# Side-chain replacements in a nanobody against a BrnT family toxin

A phenylalanine on a strand, set among a crowd of glutamates and aspartates, was the most distinctive residue of this site on a bacterial BrnT family toxin. The binder was a nanobody (VHH). All structures and binding outcomes here were computed, the outcomes being judged from predicted interfaces, and none was measured.

Target sequence: MGVRFEWDPPKAAANLRTHRVSFAEAVTVLEDEFALTREDPDAVEEPRFVTLGLSSLGNLLVVVYAYREPDIIRVISAWKANKHQRVLYEEGRS

Starting nanobody: QWQLVESGGGLVQAGGSLRLSCTASGFTDSNYPMGWYRQTAGNEREWVAFIMSSGKTFYADSVKGRFTISRDNAKNTVYLQMNSLKPEDTAVYYCAAIEIKRVPIAHWGQGTPVTVSS

The predicted pose of the binder on its target:
């Protein structure tokens, strides 16, 4: 699947400062075959999706994103999963 | 096997109305996010209106108050009622459906052209 990623550079920099997660790492979560995805219930201005999965660096991350085009995903934010989310992810691996 | 077919596009005078339809087939359930994007000449596609599986709707600022998205789950069809049309609304309109698996996969229709003359 030829999906491309984009993001706003100031937002990526802010996310790295605040959450210590680069968007370059965050997008690798979307290749995790065990990832868990849902519609973002907190979305206000545009439809968004939330994916919980392992990055290529082995971090369990939550990534928020939107589709801009059929093959372009715009990353909005990303952070390390909390304890509850880790339990959810571990249960899905069984 | 997922197929999306748009209809209802055409030529309309500014201030007029059109209703677009998009019928989905090949889907095993009827409760998935669906919506509309549009593409003007020389530009990337832009998001227009979306209805989520929960029924929550979203509209781009440029169409709020003029366009209404709705869904008929019995027909696997989503509608876009476009009122008070402006020449700036001229575009090819694409239906999209989001298949939520482990990663969401977007499925797209072929597009239906809308021309709004001044």
């Amino acid at each position: 699947m030829g999906v491309r990623f984009e993001w706003d550079p100031p937002k990526a920099a802010a996310n790295l400062r605040t959450h210590r997660v680069s968007f370059a790492e965050a997008v690798t979560v979307l290749e995790d075959e065990f990832a868990l995805t849902r519609e973002d219930p907190d979305a206000v201005e545009e439809p968004r999706f939330v994916t919980l999965g392992l990055s290529s660096l082995g971090n369990l991350l939550v990534v928020v994103y939107a589709y801009r085009e059929p093959d372009i995903i715009r990353v909005i934010s990303a952070w390390k999963a909390n304890k509850h989310q880790r339990v959810l992810y571990e249960e899905g691996r069984s | 096997q997922w197929q999306l077919v748009e209809s209802g596009g055409g030529l309309v005078q500014a201030g007029g109305s059109l209703r677009l339809s998009c019928t989905a087939s090949g889907f095993t359930d009827s409760n998935y996010p669906m919506g509309w994007y549009r593409q003007t000449a020389g530009n990337e596609r832009e998001w227009v209106a979306f209805i989520m599986s929960s029924g929550k709707t979203f509209y781009a600022d440029s169409v709020k108050g003029r366009f209404t998205i709705s869904r008929d789950n019995a027909k696997n069809t989503v509608y876009l009622q476009m009122n008070s049309l402006k020449p700036e609304d001229t575009a090819v309109y694409y239906c999209a459906a989001i298949e939520i698996k482990r990663v969401p996969i977007a499925h797209w229709g072929q597009g239906t052209p809308v021309t709004v003359s001044s």

Numbering runs sequentially along each chain and follows no antibody scheme. In the starting model, the nanobody's CDR3 covered that phenylalanine, Phe49, along with the target's Thr37 and Tyr67. CDR2 lay along the target stretch from Glu39 to Pro47, and framework residues reached the target loop from Arg68 to Pro70. Each variant was built on the current lead, initially the starting nanobody, and compared with it.

## Variant 1: P33A

P33A left the score about where it was and was not kept. In CDR1, Pro33 had rested against the target's Glu39, whereas alanine touched its Phe49. Elsewhere, binder Tyr37 picked up target Glu69 and Pro70, while binder Pro104 let go of Phe49, so the gains and losses may have cancelled.

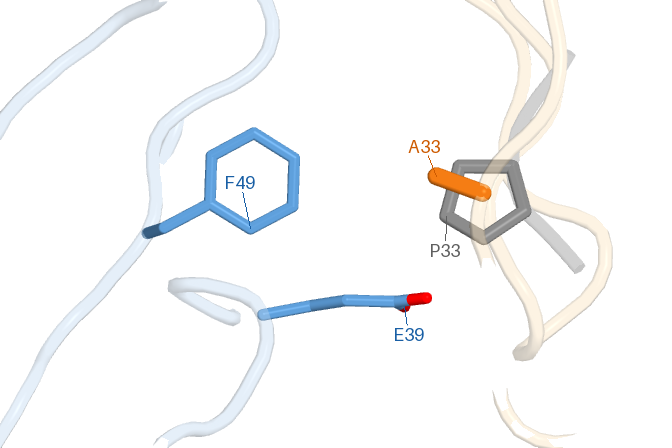
P33A beside target Glu39 and Phe49, with the old side chain in gray, the new one in orange and target residues in blue. The close-ups each come from a single predicted structure, whose polar contacts are dashed; some don't hold up in repeat predictions, and the text doesn't count them.

## Variant 2: F58H

F58H was expected neither to help nor to hurt, and the current lead stood. Histidine at this CDR2 position met the same target loop residues as phenylalanine: Ala43, Val44, Glu46 and Pro47. A smaller, more polar ring apparently covered that surface just as well.

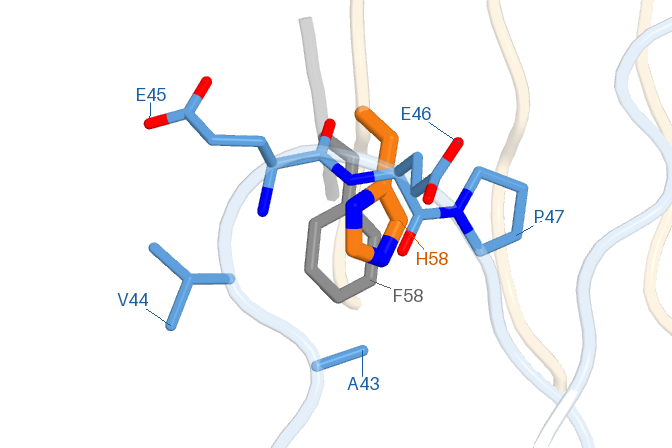
F58H against the target loop from Ala43 to Pro47.

## Variant 3: I105M

The CDR3 replacement I105M scored on a par with the current lead and was set aside. Both isoleucine and methionine only grazed the target's Tyr67, which suggested that this side chain had little part in the interface. Binder Ile100 lost its contact with target Glu39 at no evident cost.

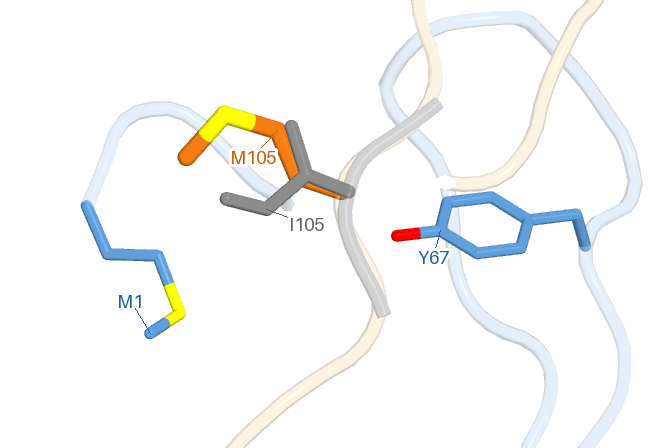
I105M with target Met1 and Tyr67.

## Variant 4: F58L

With F58L, predicted binding was essentially unchanged, so Phe58 stayed. Leucine kept contact with the target's Ala43, Val44, Glu46 and Pro47 despite having no ring. Binder Lys56 gained a hydrogen bond to the backbone of target Pro41, while binder Met52 came away from Pro47, and binder Ile98 and Pro104 stopped packing against target Tyr67.

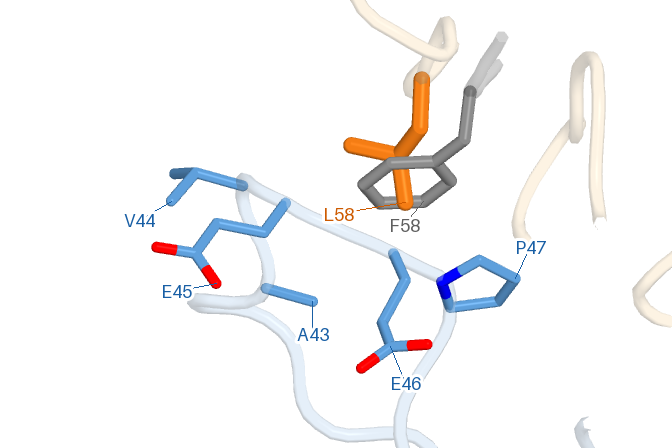
F58L beside target Ala43, Val44, Glu45, Glu46 and Pro47.

## Variant 5: F58I

F58I also came out level with the current lead and was not adopted. Isoleucine, which branches closer to the backbone, held the target's Glu46 and Pro47 but no longer reached Ala43 or Val44. The binder's Met52, Ile98 and Ile100 also lost touch with target Pro47, Tyr67 and Glu39, respectively. Taken with histidine and leucine, this suggested that position 58 did not need to cover the whole loop.

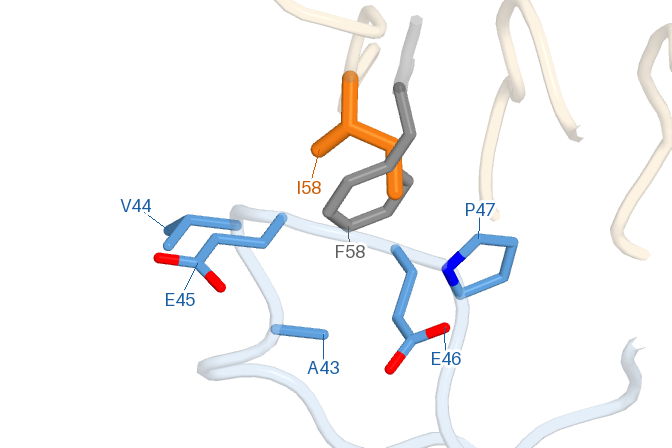
F58I and target residues Ala43 through Pro47.

## Variant 6: M52Y

M52Y was superior by the score and became the current lead. Methionine in this CDR2 position had lain against the target's Glu39 and Pro47. Tyrosine kept both, added target Asp40, and formed hydrogen bonds to the backbone of Asp40 and Arg48. Nearby, binder Lys56 gained a hydrogen bond to the backbone of target Pro41, while binder Ile100 lost Glu39.

The likely advantage was that tyrosine did two jobs. Its ring supplied a packing surface, and its hydroxyl engaged polar backbone groups in a way that methionine could not.

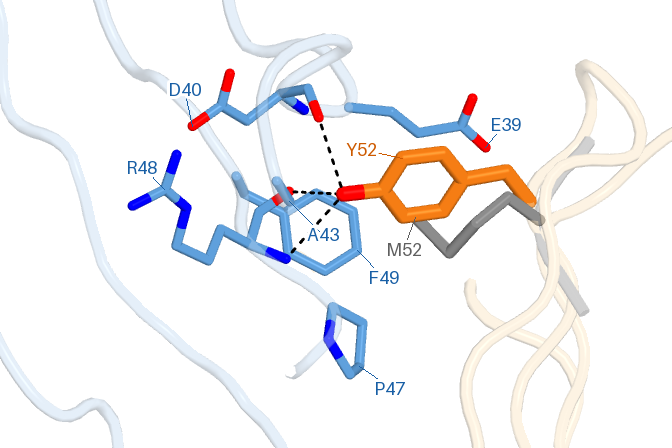
M52Y among target Glu39, Asp40, Pro47 and Arg48.

## Variant 7: I100F

I100F was expected to hurt binding and was dropped. In CDR3, Ile100 had touched the target's Thr37 and Phe49, and phenylalanine extended this to Arg38 and Glu39. Some packing appeared elsewhere too, but binder Arg102 lost its backbone hydrogen bond to Thr37, and binder Pro104 came off Phe49. The larger ring may have won its contacts by pushing the rest of the loop out of place.

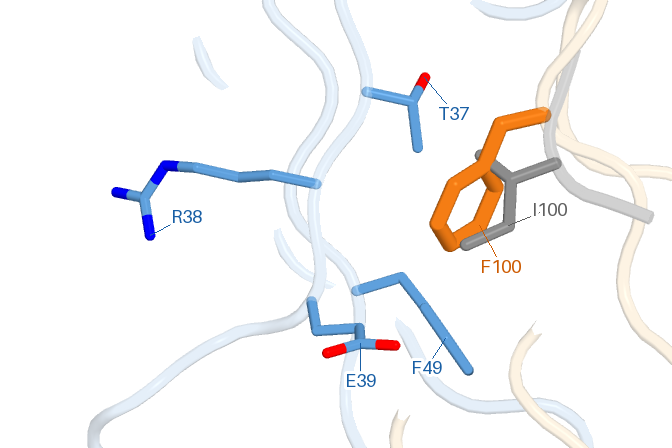
I100F with target Thr37, Arg38, Glu39 and Phe49.

## Variant 8: R102G

R102G made no appreciable difference to the score and was not carried forward. Removing this CDR3 side chain cost the contact with target Glu33, but the backbone hydrogen bond to target Thr37 survived. On the target's Phe49, binder Pro33 took over from Pro104, and binder Tyr37 gained target Glu69 and Pro70. Arginine seemed to contribute little, even beside acidic residues.

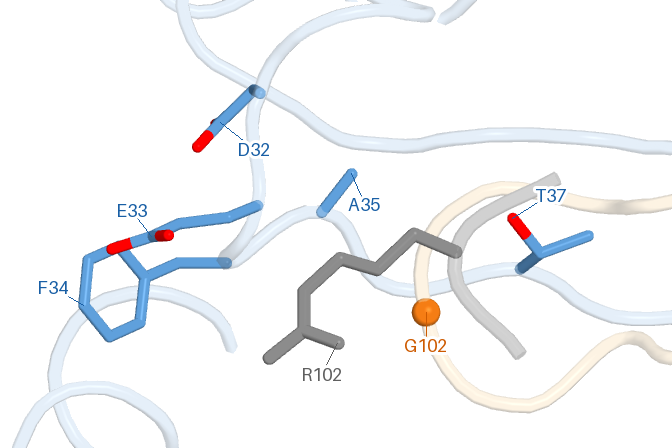
R102G near target Asp32, Glu33, Ala35 and Thr37.

## Variant 9: R102Y

R102Y was expected to help, and it joined M52Y in the current lead. Where arginine had packed only against the target's Glu33, tyrosine spread across Asp32, Glu33 and Ala35, with the backbone hydrogen bond to target Thr37 intact. Since glycine had matched arginine, the gain probably came from the broad ring lying on this loop and not simply from removing a charge.

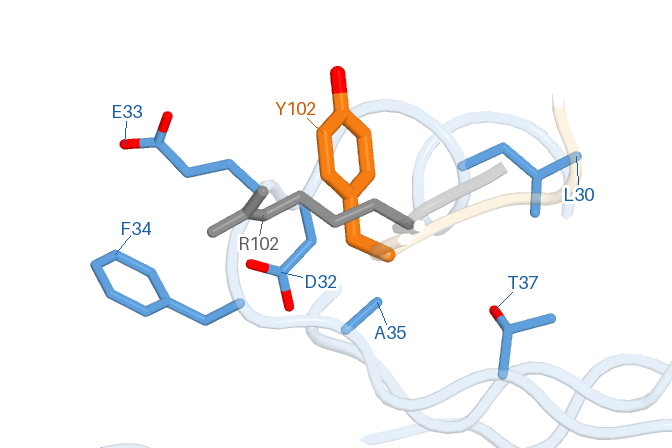
R102Y alongside target Leu30, Asp32, Glu33, Ala35 and Thr37.

## Variant 10: I100F

Tried with Tyr102 in place, I100F was inferior by the score, and isoleucine remained. The ring again added the target's Arg38 and Glu39 to Thr37 and Phe49. This time the losses fell in the framework: binder Tyr37 gave up its hydrogen bond to the backbone of target Arg68, and both it and binder Trp47 stopped packing against that residue. New contacts, including those of binder Phe50 and Tyr52 with Phe49, apparently did not make up for this.

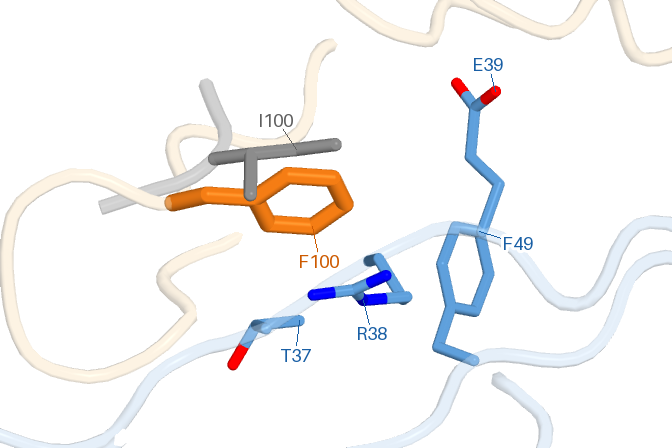
I100F facing target Thr37 to Glu39 and Phe49.

## Variant 11: D29F

By the score, D29F was superior, and it was carried forward. Neither aspartate nor phenylalanine at this CDR1 position made a lasting contact with the target. Elsewhere, binder Phe50 gained target Phe49, binder Ile98 lost it, and binder Pro33 lost target Glu39.

These contacts did not explain the result. An effect on the shape of CDR1 was possible, as was a benefit from removing negative charge against an acidic target, but both were conjecture.

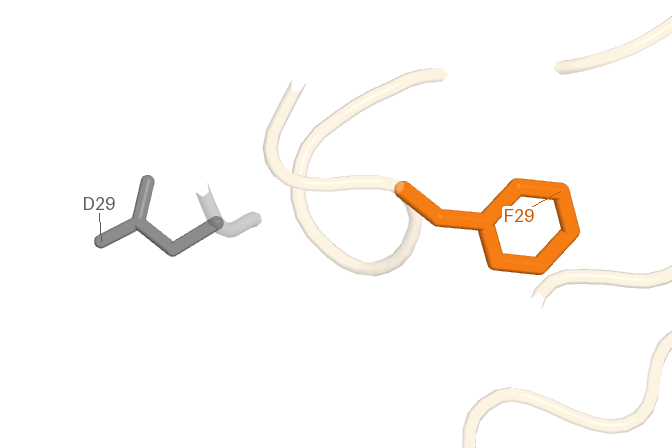
D29F with the old binder laid onto the new pose and no target residue close enough to draw.

## Variant 12: Y52I

Y52I was far inferior by the score, so Tyr52 was retained. Isoleucine touched only the target's Glu39, giving up the packing against Asp40 and Pro47 and the hydrogen bonds to the backbone of Asp40 and Arg48. Binder Pro33 and Ile100 regained Glu39 without rescuing the design. As with M52Y, the comparison pointed to a need for both reach and a polar tip here.

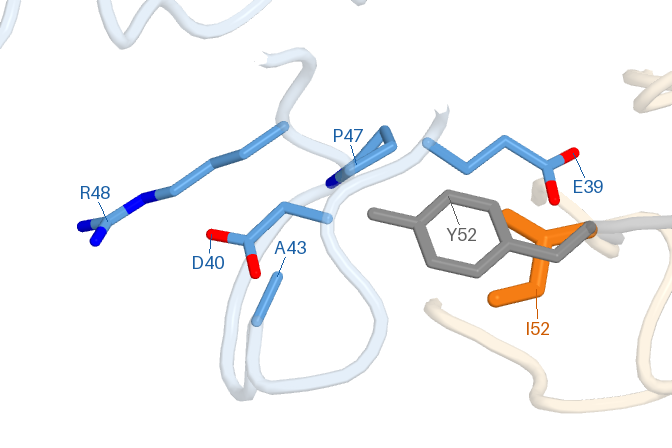
Y52I with target Glu39, Asp40, Ala43, Pro47 and Arg48.

## Variant 13: P104L

The replacement P104L was expected to help binding and entered the current lead. Proline in this CDR3 position had touched the target's Thr37, Phe49, Tyr65 and Tyr67, while leucine touched just Phe49 and Tyr67. Binder Tyr102 gained target Leu30, and binder Tyr37 lost its packing against target Arg68.

The shorter list of partners gave no obvious reason for the gain. Leucine may have fitted the aromatic pair more snugly, or releasing proline's backbone constraint may have let CDR3 settle toward Leu30.

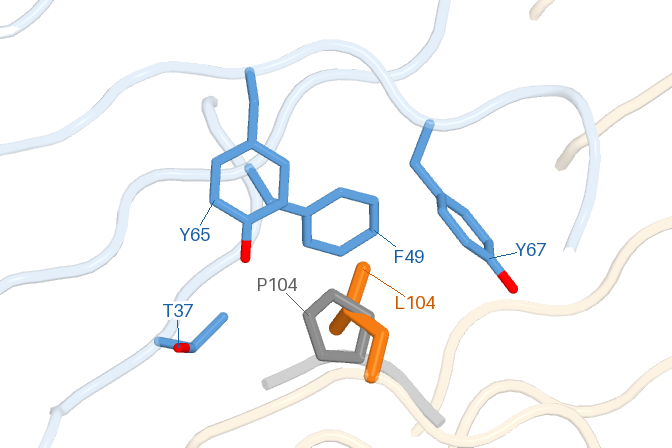
P104L against target Thr37, Phe49, Tyr65 and Tyr67.

## Variant 14: I100F

In the current lead, now carrying Phe29 and Leu104, I100F was expected to hurt and was rejected. Isoleucine here touched only the target's Thr37, and phenylalanine added Glu39 and Phe49. Binder Tyr102 gained target Glu31 but lost Ala35 and its backbone hydrogen bond to Thr37. Binder Val103 left target Leu30, while binder Leu104 gained target Tyr65.

In all three backgrounds, the ring touched more of the target while a hydrogen bond disappeared elsewhere, which suggested that it was too bulky for this position.

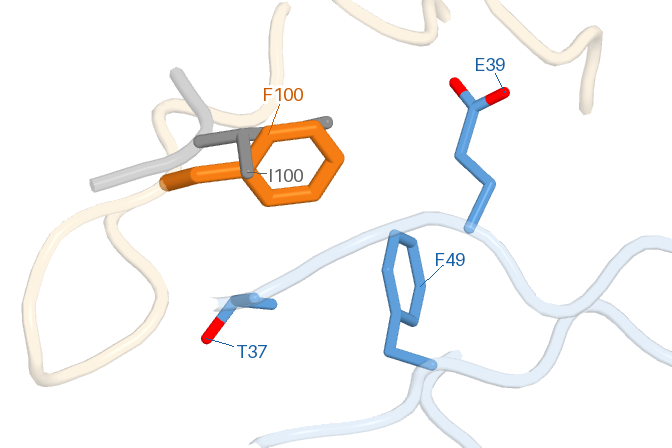
I100F next to target Thr37, Glu39 and Phe49.

## Variant 15: F50Y

F50Y was expected to hurt badly and was discarded. In CDR2, Phe50 had sat against the target's Pro47, Phe49 and Tyr67, and tyrosine kept only the first two. Binder Tyr102 and Val103 both lost target Leu30, although binder Tyr37 regained target Arg68. The added hydroxyl found no hydrogen bond to the target, so it may have been costly to fit into this largely nonpolar spot.

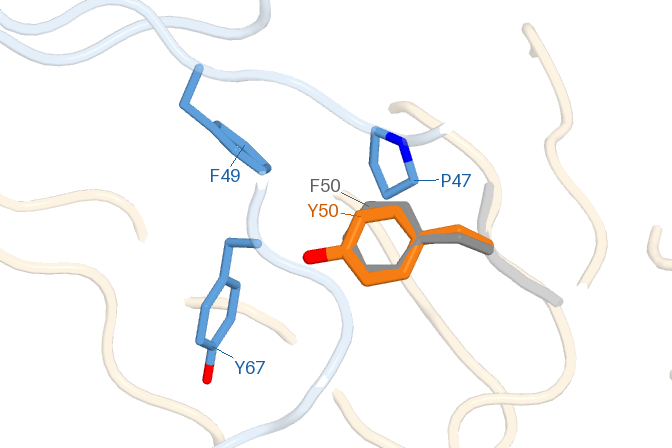
F50Y with target Pro47, Phe49 and Tyr67.

## Variant 16: F50L

F50L was roughly neutral by the score, and Phe50 stayed. Leucine reached only the target's Pro47, losing Phe49 and Tyr67, while binder Pro33 gained target Glu39 and binder Leu104 gained target Tyr65. Because leucine shed Tyr67 without penalty, the trouble with F50Y more likely lay in the hydroxyl's polarity or bulk than in that lost contact.

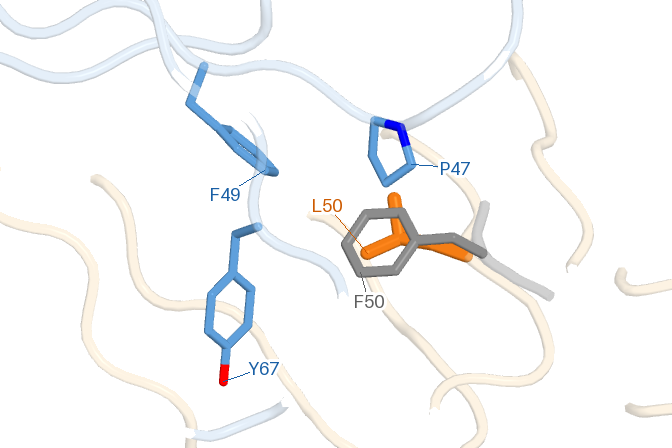
F50L beside target Pro47, Phe49 and Tyr67.

## Variant 17: S54N

No real change in binding was predicted for S54N, and it was not kept. Serine and asparagine at this CDR2 position each only brushed the target's Glu39, so the longer polar side chain added no new interaction.

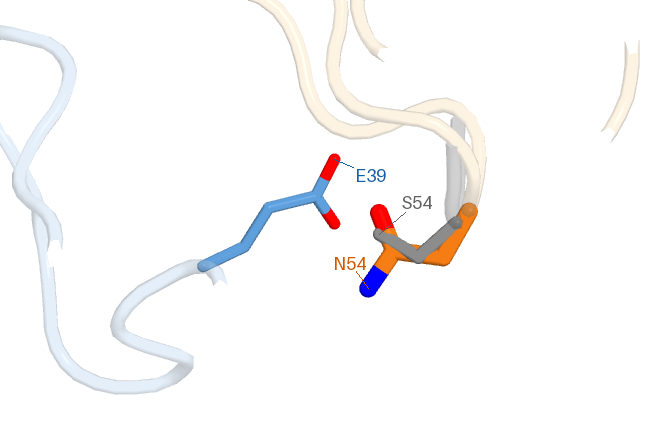
S54N near target Glu39.

## The design with D29F, M52Y, R102Y and P104L

The best design overall carried these four replacements. It was far superior to the starting nanobody by the score, and its interface was predicted with confidence.

Final nanobody: QWQLVESGGGLVQAGGSLRLSCTASGFTFSNYPMGWYRQTAGNEREWVAFIYSSGKTFYADSVKGRFTISRDNAKNTVYLQMNSLKPEDTAVYYCAAIEIKYVLIAHWGQGTPVTVSS

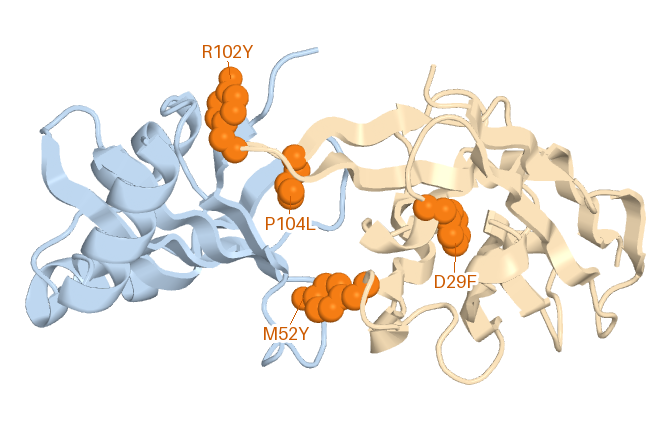
The whole final complex, with the target in pale blue, the binder in pale orange and the side chains that differ from the start as orange spheres.

## What this target wanted from a binder

Although the site was acidic, the predictions favored packing and hydrogen bonds involving the backbone. The clearest preference was for tyrosine at binder position 52, reaching the backbone of target Asp40 and Arg48. In CDR3 they favored tyrosine at 102, spread over the target from Leu30 to Ala35 with its backbone bonded to Thr37, and leucine at 104, against the target's Phe49 and Tyr67. Binder position 50 did best with a nonpolar side chain, either phenylalanine or leucine. Phenylalanine was preferred to aspartate at 29 for no clear structural reason.

The final model also held hydrogen bonds from binder Tyr37, Ser53 and Lys56, and salt bridges from binder Glu44 and Lys64 to target Arg4 and Glu45, respectively, though no variant replaced those residues. Binder positions 33, 54, 58 and 105 tolerated the replacements tried without benefiting from them.

The predictions argued against shortening binder position 52 to isoleucine, adding a hydroxyl at 50, or enlarging isoleucine to phenylalanine at 100, where extra local contact repeatedly came with the loss of a hydrogen bond elsewhere.